# Shaping a nanobody against colanic acid biosynthesis acetyltransferase

The binder covers a surface made mostly of loops, with nonpolar side chains scattered among polar and charged ones. This surface belongs to the target, a bacterial colanic acid biosynthesis acetyltransferase. All structures and binding effects described here are computed, and none has been measured.

Target sequence: MFGAKLPWRCQIAGSVRVYFPWALCVGKHVAISHGVVLYNLGGISIGSRVVISQDVYFCGGTHDYTNPTFPLVQMPIVIGDDVWIGAGAFIGPGVTVGQGAVVGARAVVTKDVLPWKVVAGNPASIIKDRLIPHPQNDLS

Starting nanobody: EVQLVESGGGLVQAGGSLRLSCVASGITSGLDSAAWYRQPPGNERDWVATIFGDYTVYADSVKGRFTVSRDNAKNTLYLQMNSLEPEDTATYYCWDKSRRIWGQGTLVTVSS

A model of the two together, with the target as the first chain:
């Protein structure tokens, strides 16, 4: 009989850069690999059971180039539960990645990603459904 | 020009409900991708919920209690808040993600 309680764990590589640590929320069982940059000017919320592969860039702000003063605009990023982000992907300002979505390696995501979709390319677009529905998938 | 105006805030007892509205003026194509954020007194702006297409995503702290919806005929985004707790006290902002426009906010105070 083993009744082990598994601790909630996040694995964040030492090379990860977080520009504004107070504006980052991370859920349980999140893995963030080497070279990831969290430019979280407008804040970043990351859910639980998220895998972020190496060299992913999160860009949480931009300038309004349609206004002649070129002002900085806060564009918060939200990553839902159960998301997998492939190596070298770019997550653009204001993007929400829905629960269970997969972002392909080196994808450039500039628009919201629907739940349980796989997106790829530059600009990223849906290439298929993720076939594993997951309200109860426990990766811990 | 496009403007967002939140309303429906106010003082409510813990356990109570409020419905917030965010009316967008100056638009013709509705609020396809929008979100609610809140800023507790003296704190940073926190994400509450996002709606895009037919899908909604909620922060863990509000799941099961809050519901986001919209009525594109009225260019209006709603936030139904049930089972309110004192920690829900904040200024609530709506955000039109595609047009990159924030509303001015509406204050919600939940008393114990």
């Amino acid at each position: 009989m083993f009744g082990a309680k598994l601790p909630w764990r996040c694995q964040i590589a030492g090379s990860v850069r977080v520009y504004f640590p107070w504006a980052l929320c991370v859920g349980k069982h999140v893995a963030i690999s080497h070279g990831v940059v969290l430019y979280n000017l407008g804040g970043i919320s990351i859910g639980s059971r998220v895998v972020i592969s190496q060299d992913v860039y999160f860009c949480g702000g931009t300038h309004d180039y349609t206004n002649p003063t070129f002002p900085l605009v806060q564009m918060p990023i939200v990553i839902g539960d159960d998301v997998w982000i492939g190596a070298g992907a770019f997550i653009g300002p204001g993007v929400t990645v829905g629960q269970g979505a997969v972002v392909g390696a080196r994808a450039v995501v500039t628009k919201d990603v629907l739940p349980w979709k796989v997106v790829a390319g530059n600009p990223a677009s849906i290439i298929k459904d993720r076939l594993i529905p997951h309200p109860q998938n426990d990766l811990s | 020009e496009v403007q967002l105006v939140e309303s429906g805030g106010g003082l409510v007892q813990a356990g109570g409900s409020l419905r917030l509205s965010c009316v967008a003026s100056g638009i013709t194509s509705g609020l396809d991708s929008a979100a609610w954020y809140r800023q507790p007194p003296g704190n940073e702006r926190d994400w509450v919920a996002t709606i895009f297409g037919d899908y909604t995503v909620y922060a863990d702290s509000v799941k099961g209690r809050f519901t986001v919806s919209r009525d594109n005929a009225k260019n209006t985004l709603y936030l139904q808040m049930n089972s309110l707790e004192p920690e829900d006290t904040a200024t609530y902002y709506c955000w039109d993600k595609s047009r990159r426009i924030w509303g001015q906010g509406t204050l919600v105070t939940v008393s114990s």

Numbering runs sequentially along each chain and follows no antibody scheme. The 112-residue binder meets the target with its framework and its three variable loops, CDR1, CDR2 and CDR3. Each design is made from, and compared with, the baseline, meaning the best design so far.

## CDR2 and the target loops around T96 and P115

The first design carries T50Q, replacing a CDR2 threonine that rests against target T96. When you put this substitution into the binder, predicted affinity falls, so the baseline stays. The variant has no reliably modelled position on the target, which leaves the cause open.

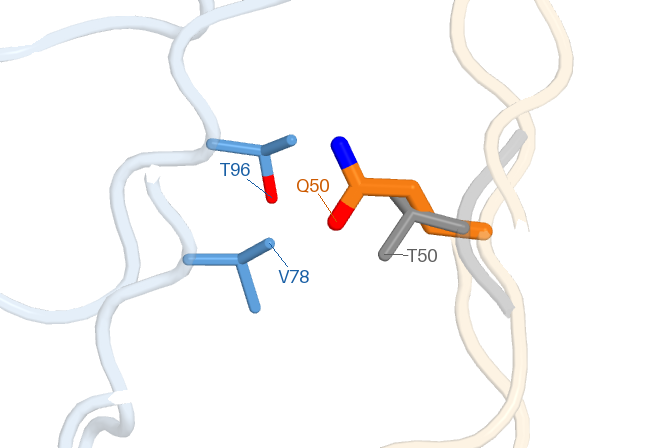
T50Q overlaid on the earlier pose near target V78 and T96, with the old side chain gray, the new one orange and target residues blue. These views use one predicted model apiece and draw its polar contacts as dashes; the text goes by what most predictions agree on, which may be fewer bonds.

Next come S33N and Y55W. Binder S33 hydrogen-bonds to target D112, while binder Y55 lies against target L114 and P115. Relative to the baseline, the pair makes the predicted interaction weaker and is dropped. The binder's placement is uncertain, and neither substitution can be blamed alone.

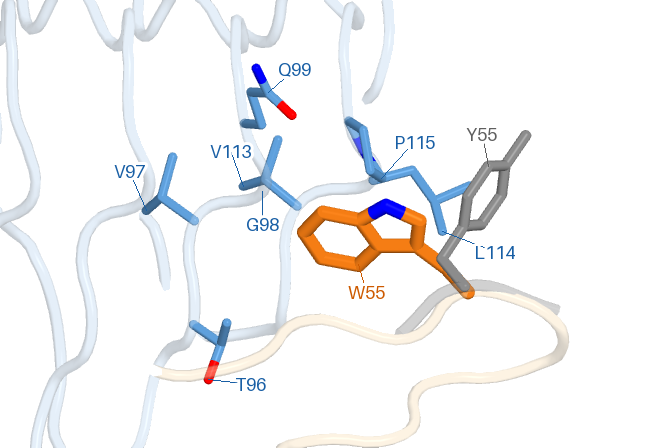
Y55W overlaid on the earlier pose near target T96, L114 and P115.

The next design combines T50Q, F52L and Y55W. Binder F52 spans target T96 and D112 through P115, overlapping the contacts of binder T50 and Y55. Introducing all three greatly increases predicted affinity, and this becomes the baseline.

Binder Q50 now hydrogen-bonds to target T96 and D112, and L52 covers target D112, L114 and P115. The broad ring of W55 reaches target G80, T96, G98, Q99 and P115. The whole binder shifts, bringing its Y37 onto target V73 and M75 and its E44 into a hydrogen bond with target Q74. Since T50Q alone is unfavorable, the smaller leucine may be making room for larger neighbors, although no design isolates F52L.

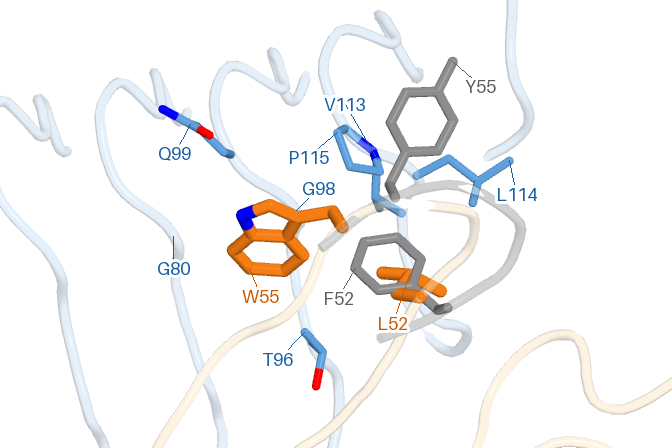
F52L and Y55W among target G80, T96, G98, Q99, L114 and P115.

## CDR3 beside target D64 and T66

L52I and R100H change the leucine lying on target D112, L114 and P115 and an arginine that now forms a salt bridge with target D64 and touches T66. With both substitutions, the complex is expected to form less readily, and neither is kept. Binder I52 retains the leucine's partners and adds target T96. H100 still touches target T66 but loses the salt bridge, and binder W95 and W102 leave target M75. Either loss could contribute.

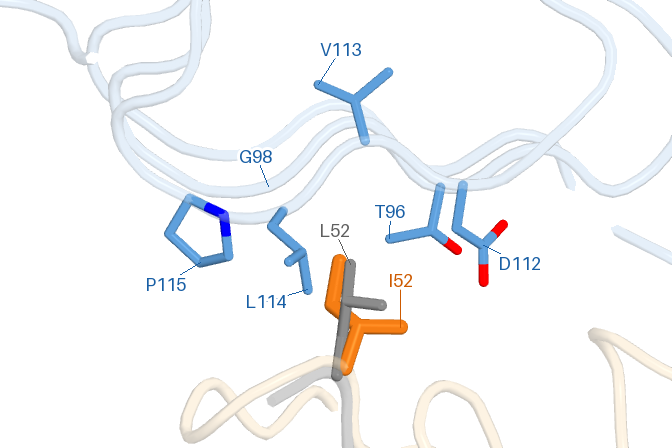
L52I beside target T96, D112, L114 and P115.

R100L alters only that arginine, the partner of target D64 and T66. When you put it into the binder, predicted affinity falls sharply, so R100 stays. No dependable complex emerges. An oily leucine may suit this polar patch poorly, which need not mean that only arginine will do.

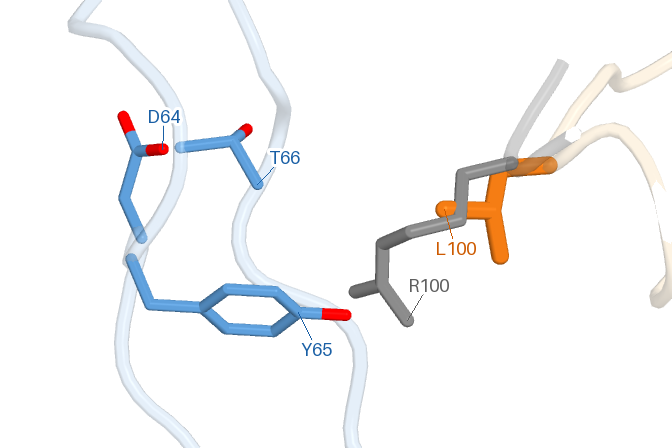
R100L near target D64, Y65 and T66.

## The CDR2 turn and its neighbors

W55Y restores tyrosine where tryptophan covers target G80, T96, G98, Q99 and P115. Relative to the baseline, it makes the modelled interaction much weaker and is set aside. Of those partners, tyrosine keeps only T96 and G98. Binder Y37 also leaves target M75, and binder E44 and R45 lose their hydrogen bonds to target Q74. The larger ring seems to help seat the framework as well as fill its own site.

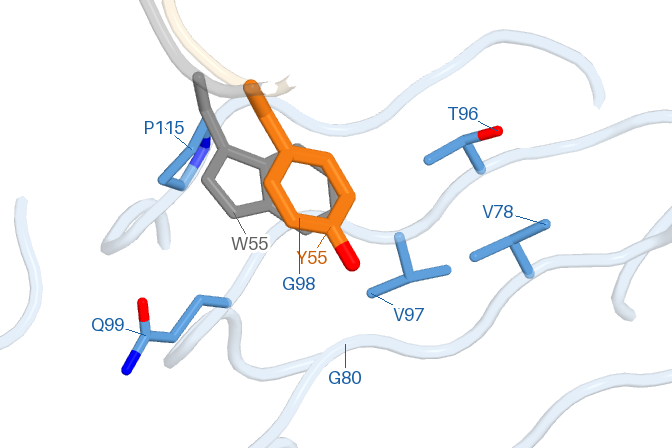
W55Y near target G80, T96, G98, Q99 and P115.

G53F, W55K and R100H arrive together. Binder G53 only grazes target L114, W55 covers the patch around target G98, and R100 pairs with target D64. Introducing the three greatly decreases predicted affinity, and the baseline stands. The bound arrangement is unresolved, though a flexible, charged lysine is plausibly a poor replacement for a flat ring.

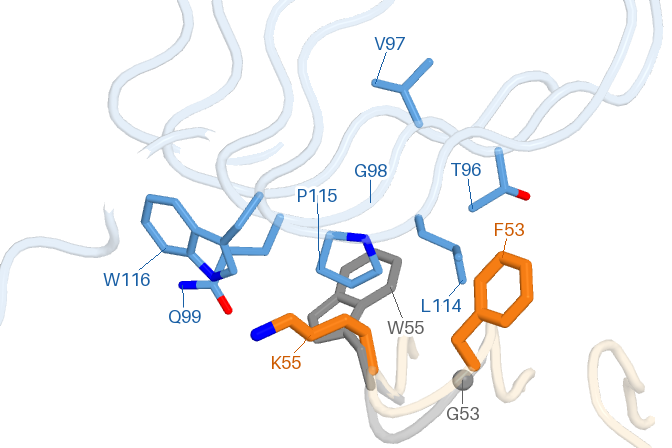
W55K and G53F overlaid on the earlier pose near target G98, Q99, L114 and P115.

Another design joins S33A, G53I and R100H, at positions that respectively hydrogen-bond to target D112, brush L114 and pair with D64. If the binder undergoes these changes, its complex is predicted to form far less readily, so they are discarded. Alanine cannot make serine's side-chain hydrogen bond, but without a trustworthy structure or separate tests, its share of the loss is unknown.

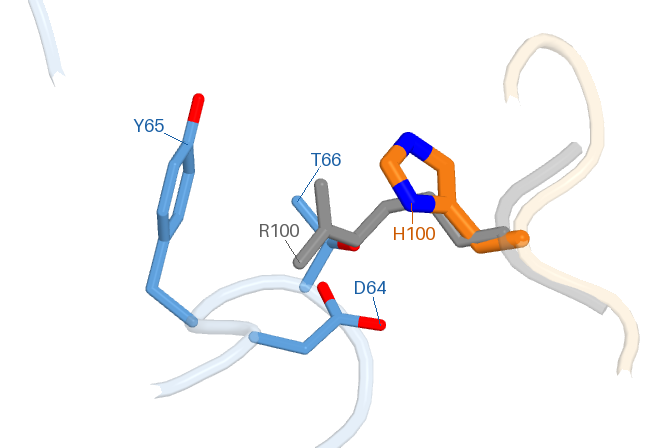
R100H near target D64, Y65 and T66.

G53P changes just the glycine that skims target L114. When you put proline here, computed affinity drops steeply, and glycine is retained. P53 finds no lasting partner, and the binder moves. Its S33 loses the hydrogen bond to target D112, and its Y37 leaves target V73 and M75. Binder K63 gains a salt bridge with target D81, but binder D60 brings a like charge close to that same aspartate. Proline's constrained backbone may distort a turn that glycine accommodates easily.

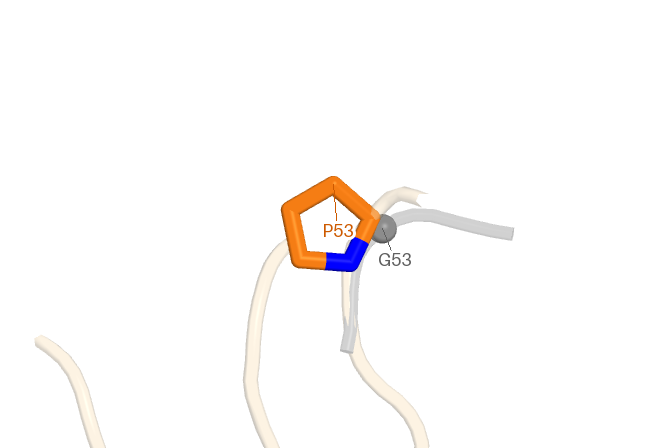
G53P with the old binder overlaid on the new pose and no target residue near enough to draw.

Q50D, G53K and V57L replace the glutamine bonded to target T96 and D112, the glycine near target L114, and a valine resting on target V78. Relative to the baseline, they make the predicted interaction far weaker and are not carried forward. D50 keeps the bond to target T96 but loses D112, K53 has no stable contact, and L57 merely brushes the target. The binder again shifts away from its contacts with target V73 and Q74. Repulsion between binder D50 and target D112 is one possible contributor.

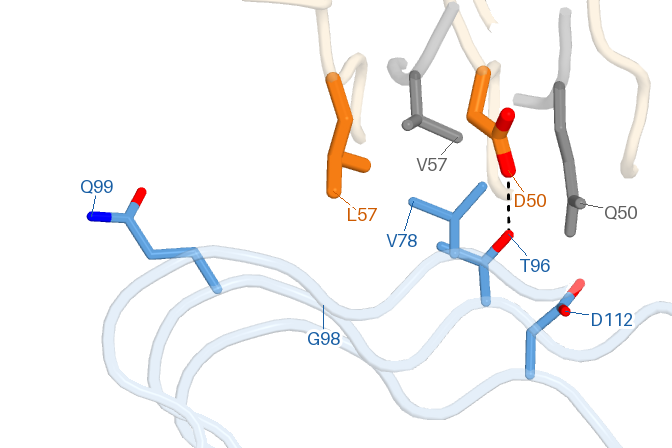
Q50D and V57L near target V78, T96 and D112.

## The surface from target M75 to D112

W95Y replaces a CDR3 tryptophan lying against target M75. Introducing it increases predicted affinity, and the design becomes the baseline. Y95 keeps the methionine contact. Elsewhere, binder S33 settles against target D112, W55 reaches target V78 as W47 leaves it, and R100 hydrogen-bonds to the backbone of target T110. A smaller aromatic ring may let the surrounding residues fit more closely.

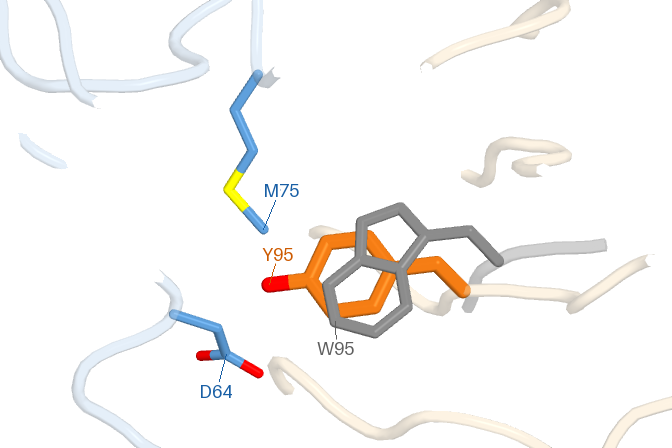
W95Y beside target D64 and M75.

S33N and R100T change the serine bonded to target D112 and the arginine now touching target T66 and T110. With this pair, the complex is expected to form more readily, and both enter the baseline. N33 preserves the hydrogen bond to target D112, while T100 has no persistent partner. Binder E44 gains packing against target Q74, Q50 does so against target T96, and W47 takes target V78 back from W55. Neither substitution can claim the gain alone, but arginine is evidently dispensable in this setting, perhaps because a small polar replacement is easily accommodated.

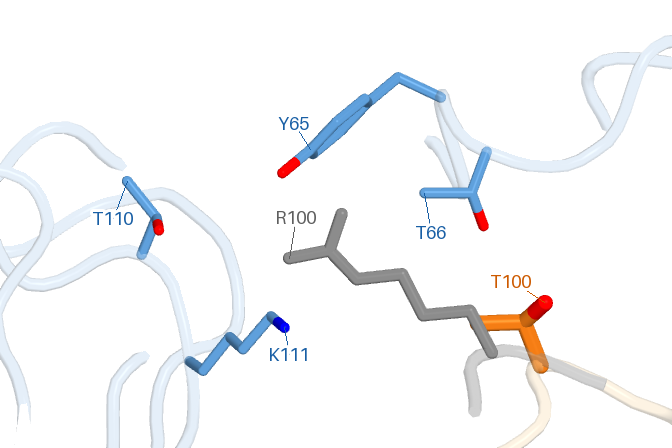
R100T near target Y65, T66, T110 and K111.

N33Q lengthens the side chain that hydrogen-bonds to target D112 by one carbon. When you put it into the binder, predicted affinity falls, so N33 remains. Q33 hardly contacts the aspartate. Both residues end in an amide, which suggests that reach matters here.

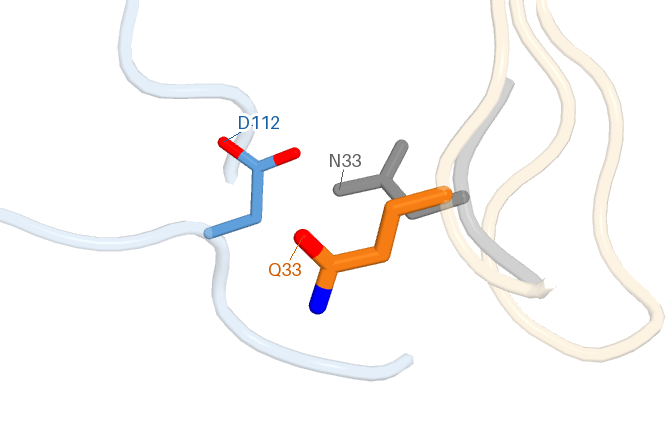
N33Q beside target D112.

K97D reverses the charge of a CDR3 lysine that forms a salt bridge with target D112 and hydrogen-bonds to target T96 and the G94 backbone. Relative to the baseline, it makes the computed interaction much weaker and is rejected. The binder cannot be placed with confidence, but aspartate would probably repel target D112 and could not donate lysine's hydrogen bonds.

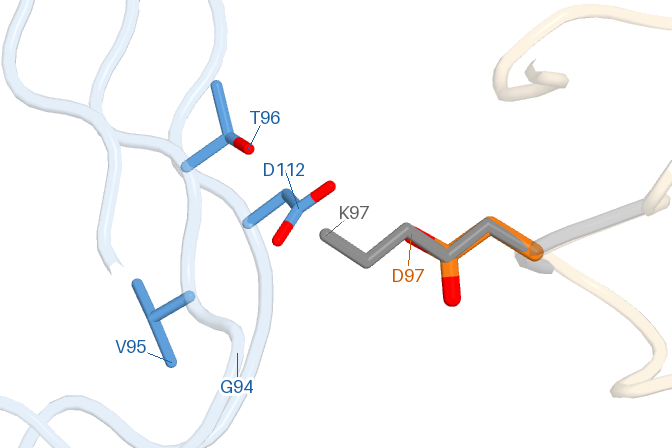
K97D overlaid on the earlier pose near target G94, T96 and D112.

L52I and T100F alter the leucine on target D112, L114 and P115 and a threonine with no regular contact. Introducing them greatly decreases predicted affinity, leaving the baseline in place. There is no reliable structure to explain the loss. Isoleucine's branching near the backbone or phenylalanine's nonpolar bulk could be responsible.

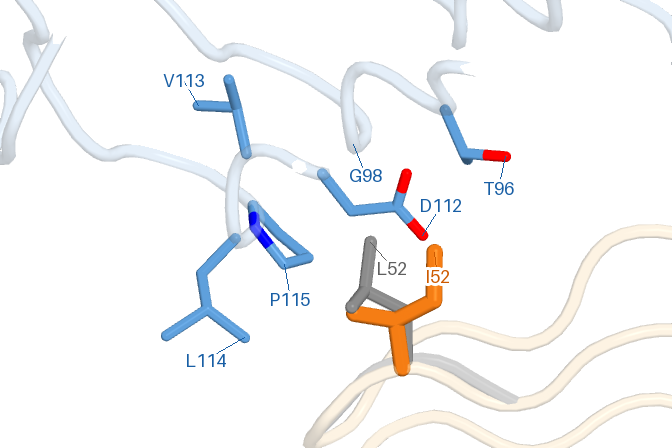
L52I overlaid on the earlier pose near target T96, D112, L114 and P115.

Y95L and K97L replace the ring on target M75 and the lysine linking target G94, T96 and D112. If the binder takes both, its complex is predicted to form far less readily, and neither is adopted. Its position on the target is unclear. Losing lysine's polar bonds is a plausible cause, though losing the ring may also matter.

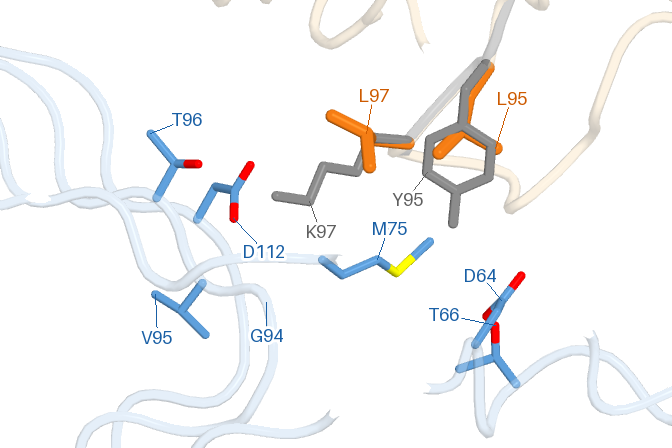
K97L and Y95L overlaid on the earlier pose near target M75, G94, T96 and D112.

## The whole interface

The best design carries S33N, T50Q, F52L, Y55W, W95Y and R100T. Its complex is modelled with confidence, and it is predicted to bind far better than the starting nanobody.

Final sequence: EVQLVESGGGLVQAGGSLRLSCVASGITSGLDNAAWYRQPPGNERDWVAQILGDWTVYADSVKGRFTVSRDNAKNTLYLQMNSLEPEDTATYYCYDKSRTIWGQGTLVTVSS

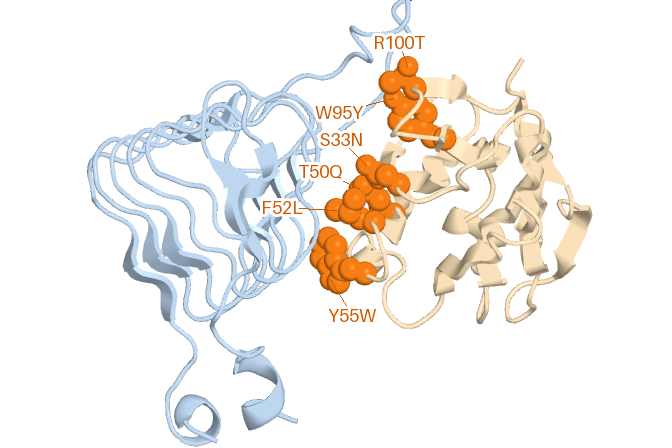
The final complex, with the target pale blue, the binder pale orange and side chains that differ from the start as orange spheres.

The predictions favor a polar cluster around target T96 and D112, supplied by a short hydrogen-bonding side chain at binder position 33, a neutral amide at 50 and a positive lysine at 97. Beside it they favor packing by leucine at 52 and tryptophan at 55, with flexible glycine at 53. Tyrosine is preferred at binder position 95, against target M75, while binder Y37, E44, R45, W47, V57 and W102 hold the target stretch from V73 to V78.

The predictions disfavor negative charge facing target D112, a longer amide at binder position 33, proline at 53, a smaller ring at 55 and bulky nonpolar residues at 100. Some of these preferences rest on combined substitutions, and Q50, L52 and W55 in particular are best treated as a set.